Nanobody recognition of a HicB family antitoxin

An aspartate sits on a strand of the target, a type II toxin-antitoxin system HicB family antitoxin from Lactobacillaceae, placing a negative charge beside a patch of valines and tyrosines. A nanobody of 122 residues is modelled against this site. All structures and binding outcomes here come from computation, and none has been measured.

Target: MKQDIVTYPVILTEYNDELGHYYVVTSPNIKGLVTDGETITEALFNVKDAIATMLIGIKYPKVQDPRKWRLEKDQQTSWVTVNMTK

Starting nanobody: QVQLQESGGGLVQAGGSLRLSCAASGSTSSIRLMGWYRQAPGKEREFVATIYGPDTIFYADSVKGRFTISRDNAKNTVYLQMNSLKPEDTAVYYCAVGYRLYNVYTTDADYWGQGTQVTVSS

The predicted pose of the binder on its target:
């Protein structure tokens, strides 16, 4: 089976408010992408599924350099590897 | 179950303003995504604005700079301040909420309001 693996950078924003303690995941590299999780592990798991769904049937976006992104204090970047193999 | 009640629609002249409100009730304790979509006659429903958590905000290009989304999490209420209204903004505006959304540009929200009519005359 032929592998189809892509990797994209994302931003995790940490919140601790009346909605709980959670991380929202977005990416300047993938317009309109948003999901969340109550842990970093859960948030990253959810965003892999989100990216896989959004990329079905389209040309994959060019991978950007997250070092060029301006981050707020409660934000961090992560690289997310997505298995597109069918 | 979540119930959504929109208010604030109406008729306004071009250049005018309206403020939409949407209150969520029911099983609301984990609603992190709230937003607005609209549907003009004969067109598909389209994305207007969403707010994820307290301040992760997305706008459609056609409304950016004119519309402002905000929320009051204590009241489970989302607002849409619409300024500099144009006839092209005429549509039924739907409140939407969700627990998880992958792509703000699709109409994938878990719960939808009944809609409120906004009509902008020239």
């Amino acid at each position: 089976m032929k592998q189809d693996i892509v990797t994209y950078p994302v931003i995790l924003t940490e919140y601790n408010d009346e909605l709980g303690h959670y991380y929202v995941v977005t990416s300047p590299n993938i317009k309109g992408l948003v999901t969340d999780g109550e842990t970093i592990t859960e948030a990253l798991f959810n965003v892999k599924d989100a990216i896989a769904t959004m990329l079905i049937g389209i040309k994959y976006p060019k991978v950007q350099d997250p070092r060029k992104w301006r981050l707020e204090k409660d934000q961090q970047t992560s690289w997310v590897t997505v298995n597109m193999t069918k | 179950q979540v119930q959504l009640q929109e208010s604030g629609g109406g008729l306004v002249q071009a250049g005018g303003s309206l403020r939409l409100s949407c209150a969520a009730s029911g099983s609301t304790s984990s609603i992190r995504l709230m937003g607005w979509y609209r549907q003009a006659p004969g067109k598909e429903r389209e994305f207007v604005a969403t707010i994820y958590g307290p301040d992760t905000i997305f706008y459609a290009d056609s409304v950016k700079g004119r519309f402002t989304i905000s929320r009051d999490n204590a009241k489970n209420t989302v607002y849409l301040q619409m300024n500099s209204l144009k006839p092209e903004d005429t549509a039924v505006y739907y409140c939407a909420v969700g627990y998880r959304l992958y792509n703000v540009y699709t109409t994938d929200a878990d719960y939808w309001g009944q809609g409120t009519q906004v009509t902008v005359s020239s």

Numbering runs sequentially along each chain and follows no antibody scheme. Initially the aspartate, target Asp36, forms a salt bridge with Arg32 in the binder's CDR1 loop and a hydrogen bond with Tyr52 in CDR2. CDR3 pairs its backbone with that of target Gly32 and Val34. Each candidate carries swaps made in the running best, at first the starting nanobody, and only improvements are carried forward.

The first candidate, with Tyr99Phe, Arg100Ser and Val104Ile in CDR3, is predicted to associate less readily than the running best. Phe99 still grazes target Asp36, and Ile104 keeps the backbone bond to target Gly32. The short Ser100 loses arginine's contact with target Asn46, a possible source of the decline.

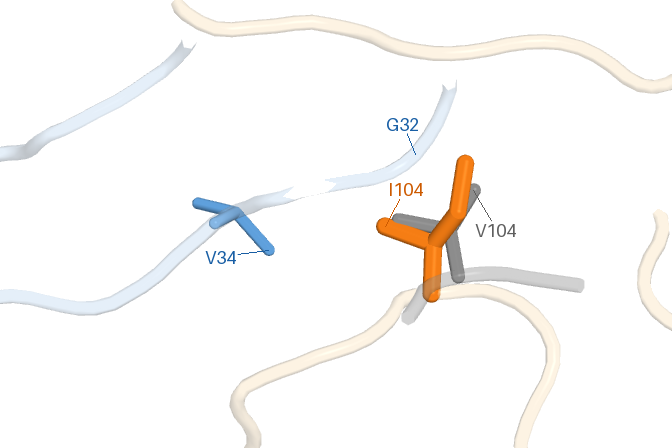
Val104Ile beside target Gly32 and Val34, with the old side chain gray, the new one orange and target residues blue. The close-ups each come from a single predicted structure, whose polar contacts are dashed; some don't hold up in repeat predictions, and the text doesn't count them.

Combining Tyr52Arg, Leu101Ile and Asn103Leu gives a predicted regression. Tyrosine lies against target Val24, Val34, Thr35 and Asp36, whereas arginine pairs with the aspartate but leaves the valines. Leu103 loses target Met54, and the pose shifts. Charge pairing may be a poor exchange for covering that nonpolar patch.

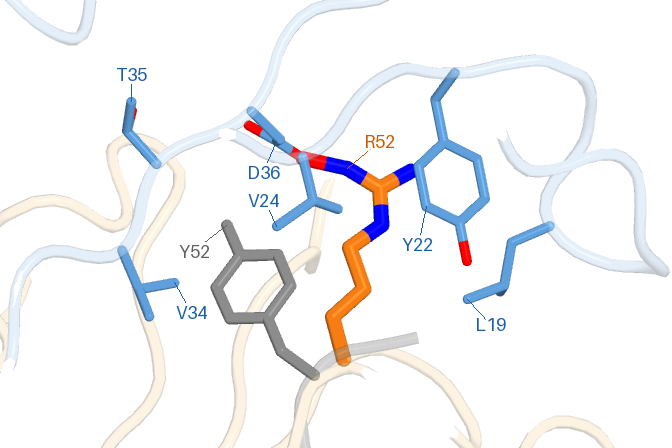
Tyr52Arg near target Tyr22, Val24, Val34 and Asp36.

The variant with Arg32Met, Tyr52Lys and Asp55Trp is modelled as much the weaker binder. The swaps remove side chains that make polar bonds to target Asp36, Glu38 and Tyr15. No reliable arrangement of the complex emerges, so the new contacts are unknown.

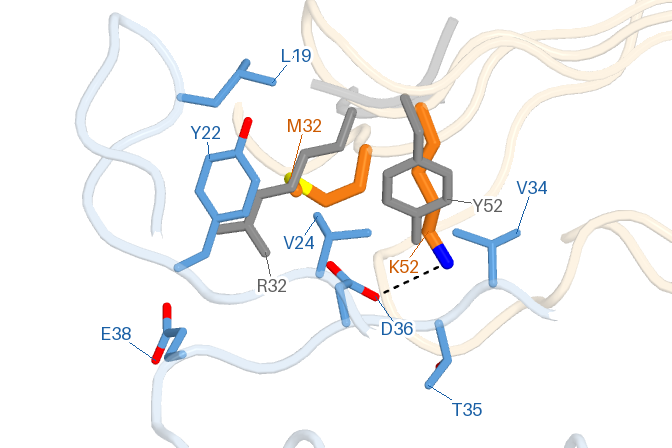
Tyr52Lys and Arg32Met near target Tyr22, Val34, Asp36 and Glu38.

With Tyr52Lys and Tyr105Leu, the nanobody is expected to associate far less readily. One ring leaves the target's valine patch and another leaves target Lys31 and Gly32, and the binder can no longer be placed with confidence.

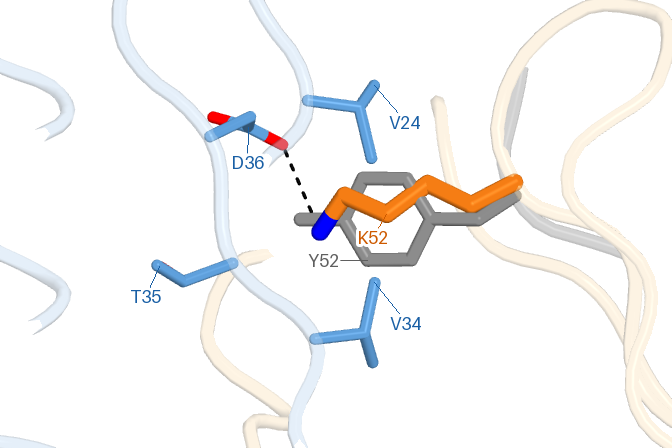
Tyr52Lys near target Val24, Val34, Thr35 and Asp36.

Gly53Arg, Tyr102Gly and Tyr105Glu bring a large predicted improvement. Arg53 in CDR2 rests on target Leu19, which glycine only skims. Gly102 gives up tyrosine's contacts with target Asp49 and Ala50 but keeps the backbone bond to Val34. Glu105 lies against target Lys31, which gains a salt bridge to the binder's framework Asp61. Acidic surroundings plausibly suit that lysine, although no single swap can be credited. All three enter the running best.

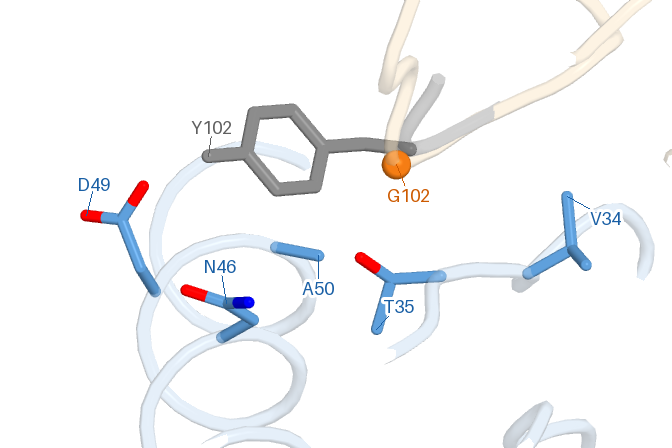
Tyr102Gly near target Val34, Asp49 and Ala50.

Built on this new background, the Thr56Val, Phe58Met and Arg100Gln variant is computed to bind far more weakly. Val56 stays peripheral, but Met58 in CDR2 lacks phenylalanine's contact with target Val34. Gln100 drops the salt bridge and hydrogen bond that Arg100 now makes with target Asp36. Both nonpolar and polar losses may contribute.

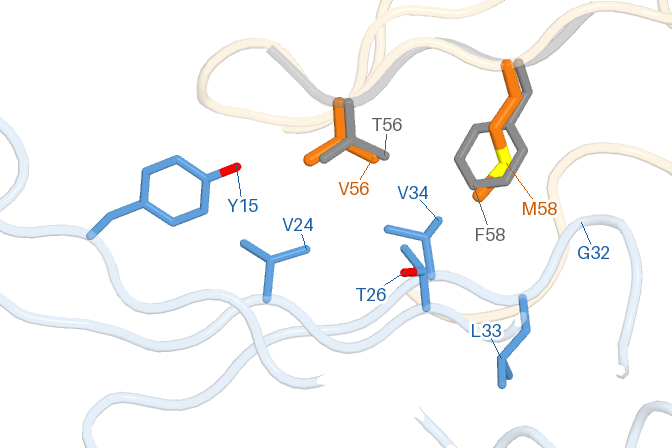
Phe58Met and Thr56Val near target Tyr15, Thr26, Gly32 and Val34.

A candidate carrying Tyr52Trp, Asn103Val and Glu105Thr is predicted to associate much less readily. Trp52 and Val103 keep their predecessors' partners, but Thr105 leaves target Lys31, and binder Arg53 replaces Arg100 at target Asp36. Preserving the contacts at binder position 52 is evidently not enough.

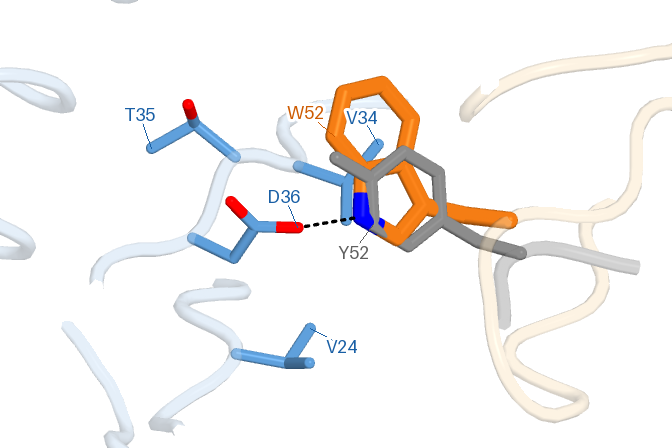
Tyr52Trp near target Val24, Val34, Thr35 and Asp36.

Tyr52Pro, Pro54Leu and Asn103Tyr amount to a large computed regression. Pro52, with neither an aromatic ring nor a hydroxyl, retains only target Val34. Leu54 trades target Tyr15 and Tyr22 for Glu18 and Leu19. Tyr103 adds contact with target Lys31 and Gly32, apparently too little to compensate.

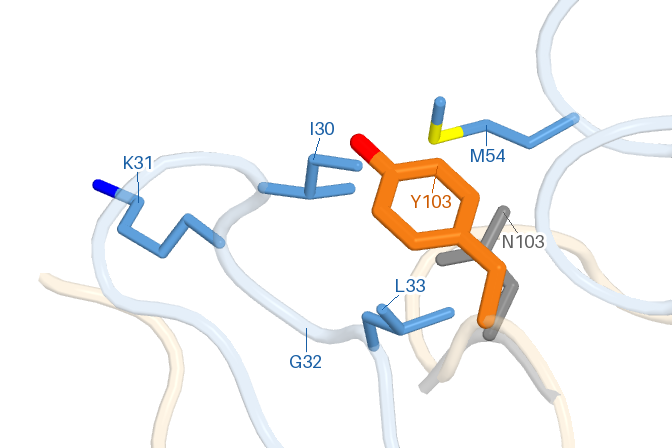
Asn103Tyr near target Lys31, Gly32 and Met54.

The Tyr52Leu, Leu101Ala and Asn103Val variant is by far the weaker binder in prediction. Its placement is too uncertain to reveal contacts, though a leucine side chain cannot supply tyrosine's hydrogen bond to target Asp36.

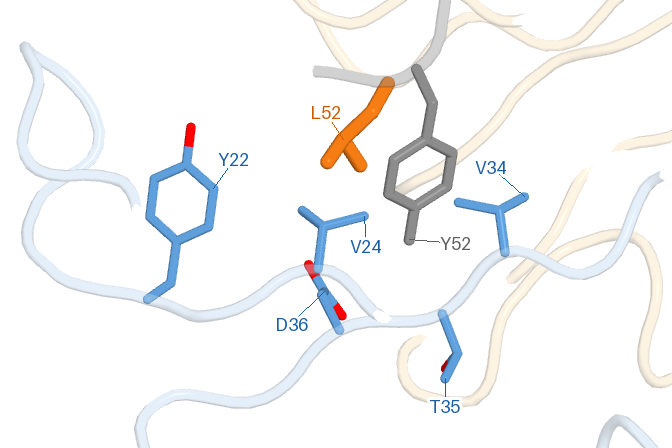
Tyr52Leu near target Tyr22, Val24, Val34 and Asp36.

With Tyr52Met, Arg53Lys and Leu101Tyr, association is expected to be far less favorable. Flexible chains replace the ring on the target's valines and the arginine on target Leu19, while CDR3 gains bulk. Without a trustworthy model of the complex, the cause stays open.

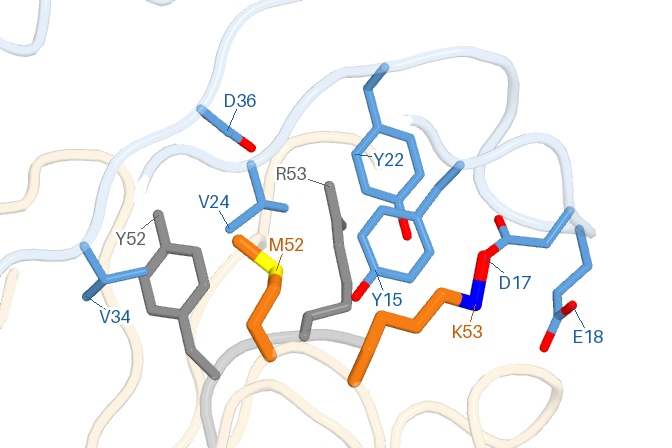
Tyr52Met and Arg53Lys near target Tyr22, Val24, Val34 and Asp36.

Arg32Gly with Tyr52Asn is a steep predicted regression, and the binder finds no dependable position. Both original side chains engage target Asp36, so shortening them together probably undermines recognition of that charge.

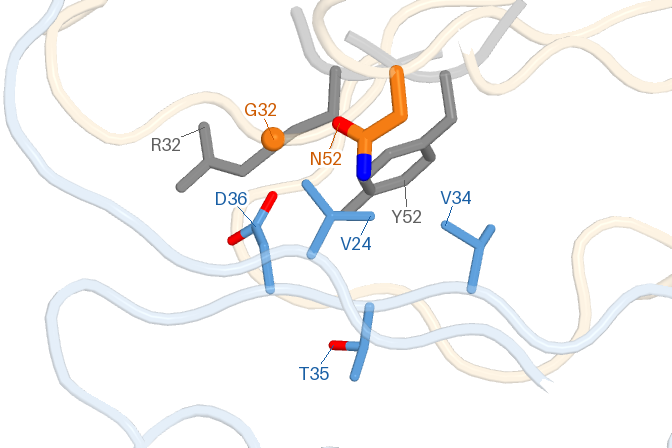
Tyr52Asn and Arg32Gly near target Val24, Val34 and Asp36.

Asp55Leu, Gly102Ile and Asn103Val yield a much weaker modelled binder. Leu55 touches target Tyr15 but cannot reproduce aspartate's hydrogen bond. Ile102 loses the backbone bond to target Val34, while Val103 stays on target Met54. The missing hydrogen bonds offer a plausible explanation.

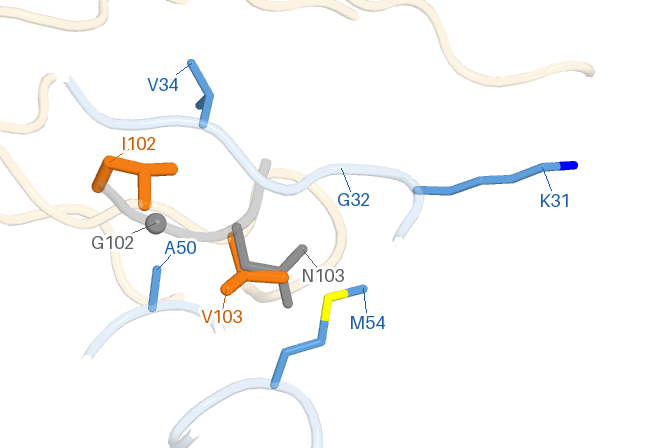
Asn103Val and Gly102Ile near target Gly32, Val34 and Met54.

The candidate with Tyr52Pro, Asp55Glu and Asn103Tyr is computed to associate far less readily. Proline again keeps only target Val34, and the longer Glu55 meets target Tyr15 without a hydrogen bond, suggesting that reach matters as well as charge. Tyr103 spans target Gly32 and Met54.

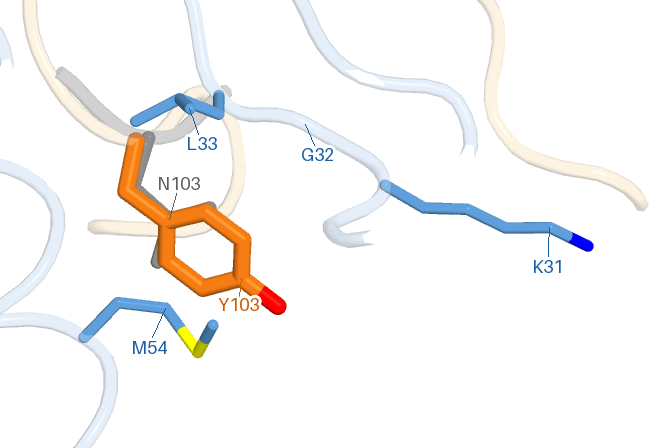
Asn103Tyr near target Lys31, Gly32, Leu33 and Met54.

Leu101Gly and Asp108Asn, both in CDR3, give a predicted improvement and join the running best. Position 101 only brushes target Val34 and Thr35 before and after, and position 108 has no lasting partner. Binder Arg100 even loses its bonds to target Asp36. The contacts do not explain the gain, which might reflect loop flexibility or reduced negative charge.

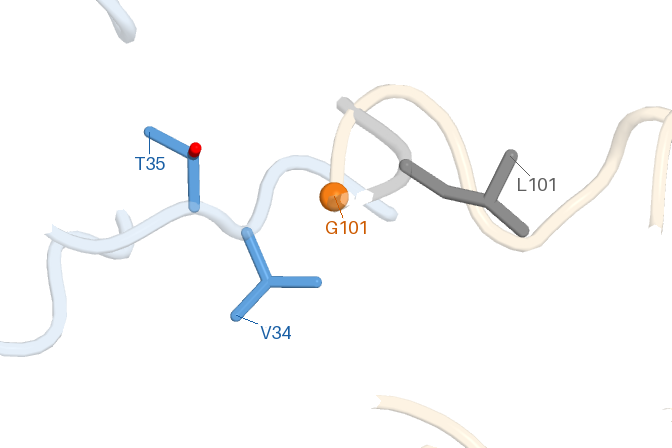
Leu101Gly near target Val34 and Thr35.

Made from that design, the Arg32Asn, Thr56Asn and Val104Gln variant is predicted to be far weaker and has no well-defined placement. Neutral Asn32 cannot form the salt bridge to target Asp36, and glutamine puts a polar group where valine rests on target Gly32.

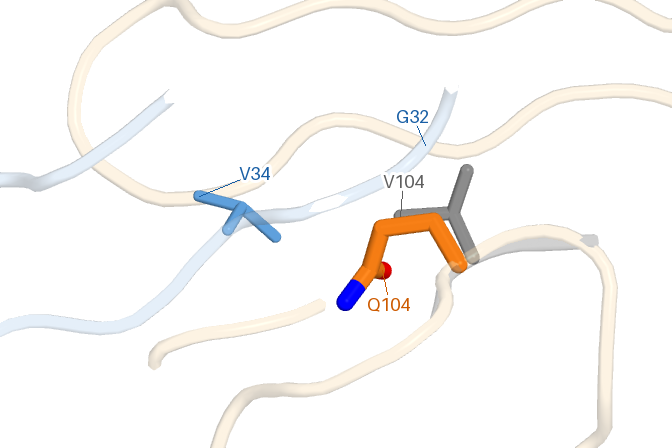
Val104Gln near target Gly32 and Val34.

With Arg32Tyr and Val104Ser, the nanobody is expected to associate much less readily, again without a credible pose. The same positive charge and nonpolar side chain are lost together, so either or both could be responsible.

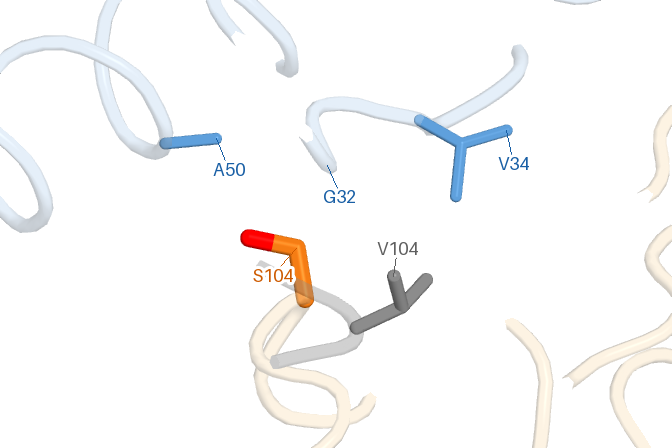
Val104Ser, laid onto the earlier design's pose, near target Gly32, Val34 and Ala50.

Pro54Arg with Gly102Ile produces essentially no predicted change, and neither is kept. Arg54 exchanges contact with target Tyr15 and Tyr22 for a salt bridge to Asp17. Ile102 reaches target Ala50 and this time preserves the backbone bond to Val34, so isoleucine need not break that pairing. Gains and losses may cancel.

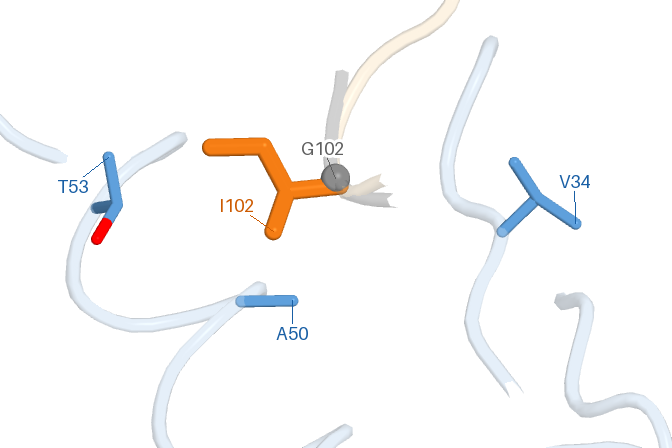
Gly102Ile near target Val34, Ala50 and Thr53.

The Leu33Phe, Asn103Asp and Thr106Ser variant is modelled as the stronger binder and becomes the running best. Asp103 stays on target Met54, while binder positions 33 and 106 remain without persistent target contact. Binder Val104 gains contact with target Val34, and binder Glu105 with target Gly32, suggesting that the swaps together seat CDR3 more closely.

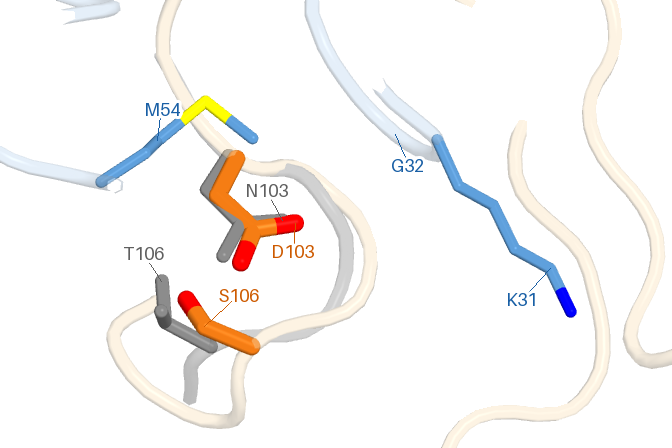
Asn103Asp and Thr106Ser near target Lys31, Gly32 and Met54.

With Arg53Met and Asp103Asn, the nanobody is predicted to associate about as readily as the running best, which stands. Met53 lies on target Tyr22 and Asp36 instead of Leu19, and Asn103 keeps target Met54. Neither original charge appears essential, although the two effects could offset each other.

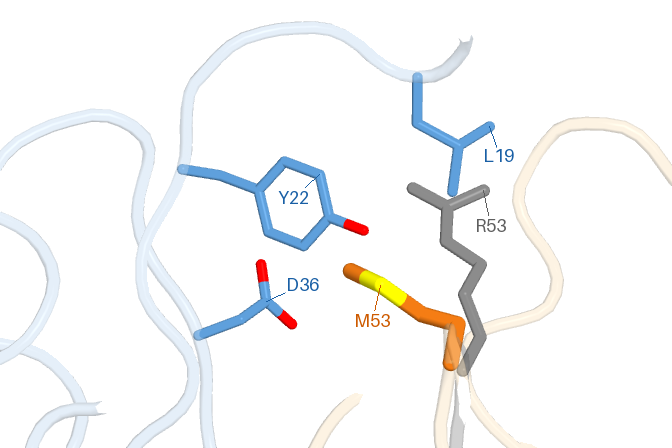
Arg53Met near target Leu19, Tyr22 and Asp36.

The best design overall carries Leu33Phe, Gly53Arg, Leu101Gly, Tyr102Gly, Asn103Asp, Tyr105Glu, Thr106Ser and Asp108Asn. Its interface is modelled with confidence, and its predicted binding is far better than that of the starting nanobody.

Final nanobody: QVQLQESGGGLVQAGGSLRLSCAASGSTSSIRFMGWYRQAPGKEREFVATIYRPDTIFYADSVKGRFTISRDNAKNTVYLQMNSLKPEDTAVYYCAVGYRGGDVESTNADYWGQGTQVTVSS

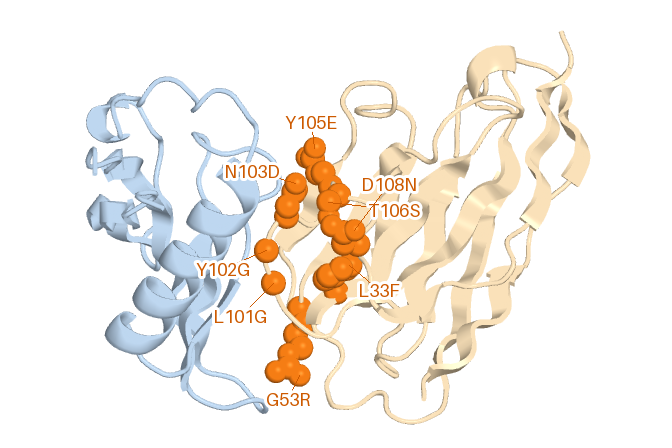
The whole final complex, with the target pale blue, the binder pale orange and side chains that differ from the start as orange spheres.

The predictions favor a binder that meets target Asp36 with arginine at position 32 and tyrosine at 52, whose ring also covers target Val34 and Thr35. In CDR2 they favor Asp55 for its hydrogen bond to target Tyr15 and Phe58 for its ring against target Gly32 and Val34. In CDR3 they favor backbone pairing from positions 102 and 104 to those same glycine and valine residues, with glycines at 101 and 102, asparagine or aspartate at 103 and valine at 104. The binder's acidic Asp61 and Glu105 complement target Lys31.

Binder positions 53, 54 and 102 appear to allow some variety. The predictions disfavor combinations that replace binder Arg32 or Tyr52, make position 104 polar, or give up the hydrogen bond to target Tyr15. Because every candidate carries several swaps, these preferences are inferred from combinations, and none is established for one residue alone.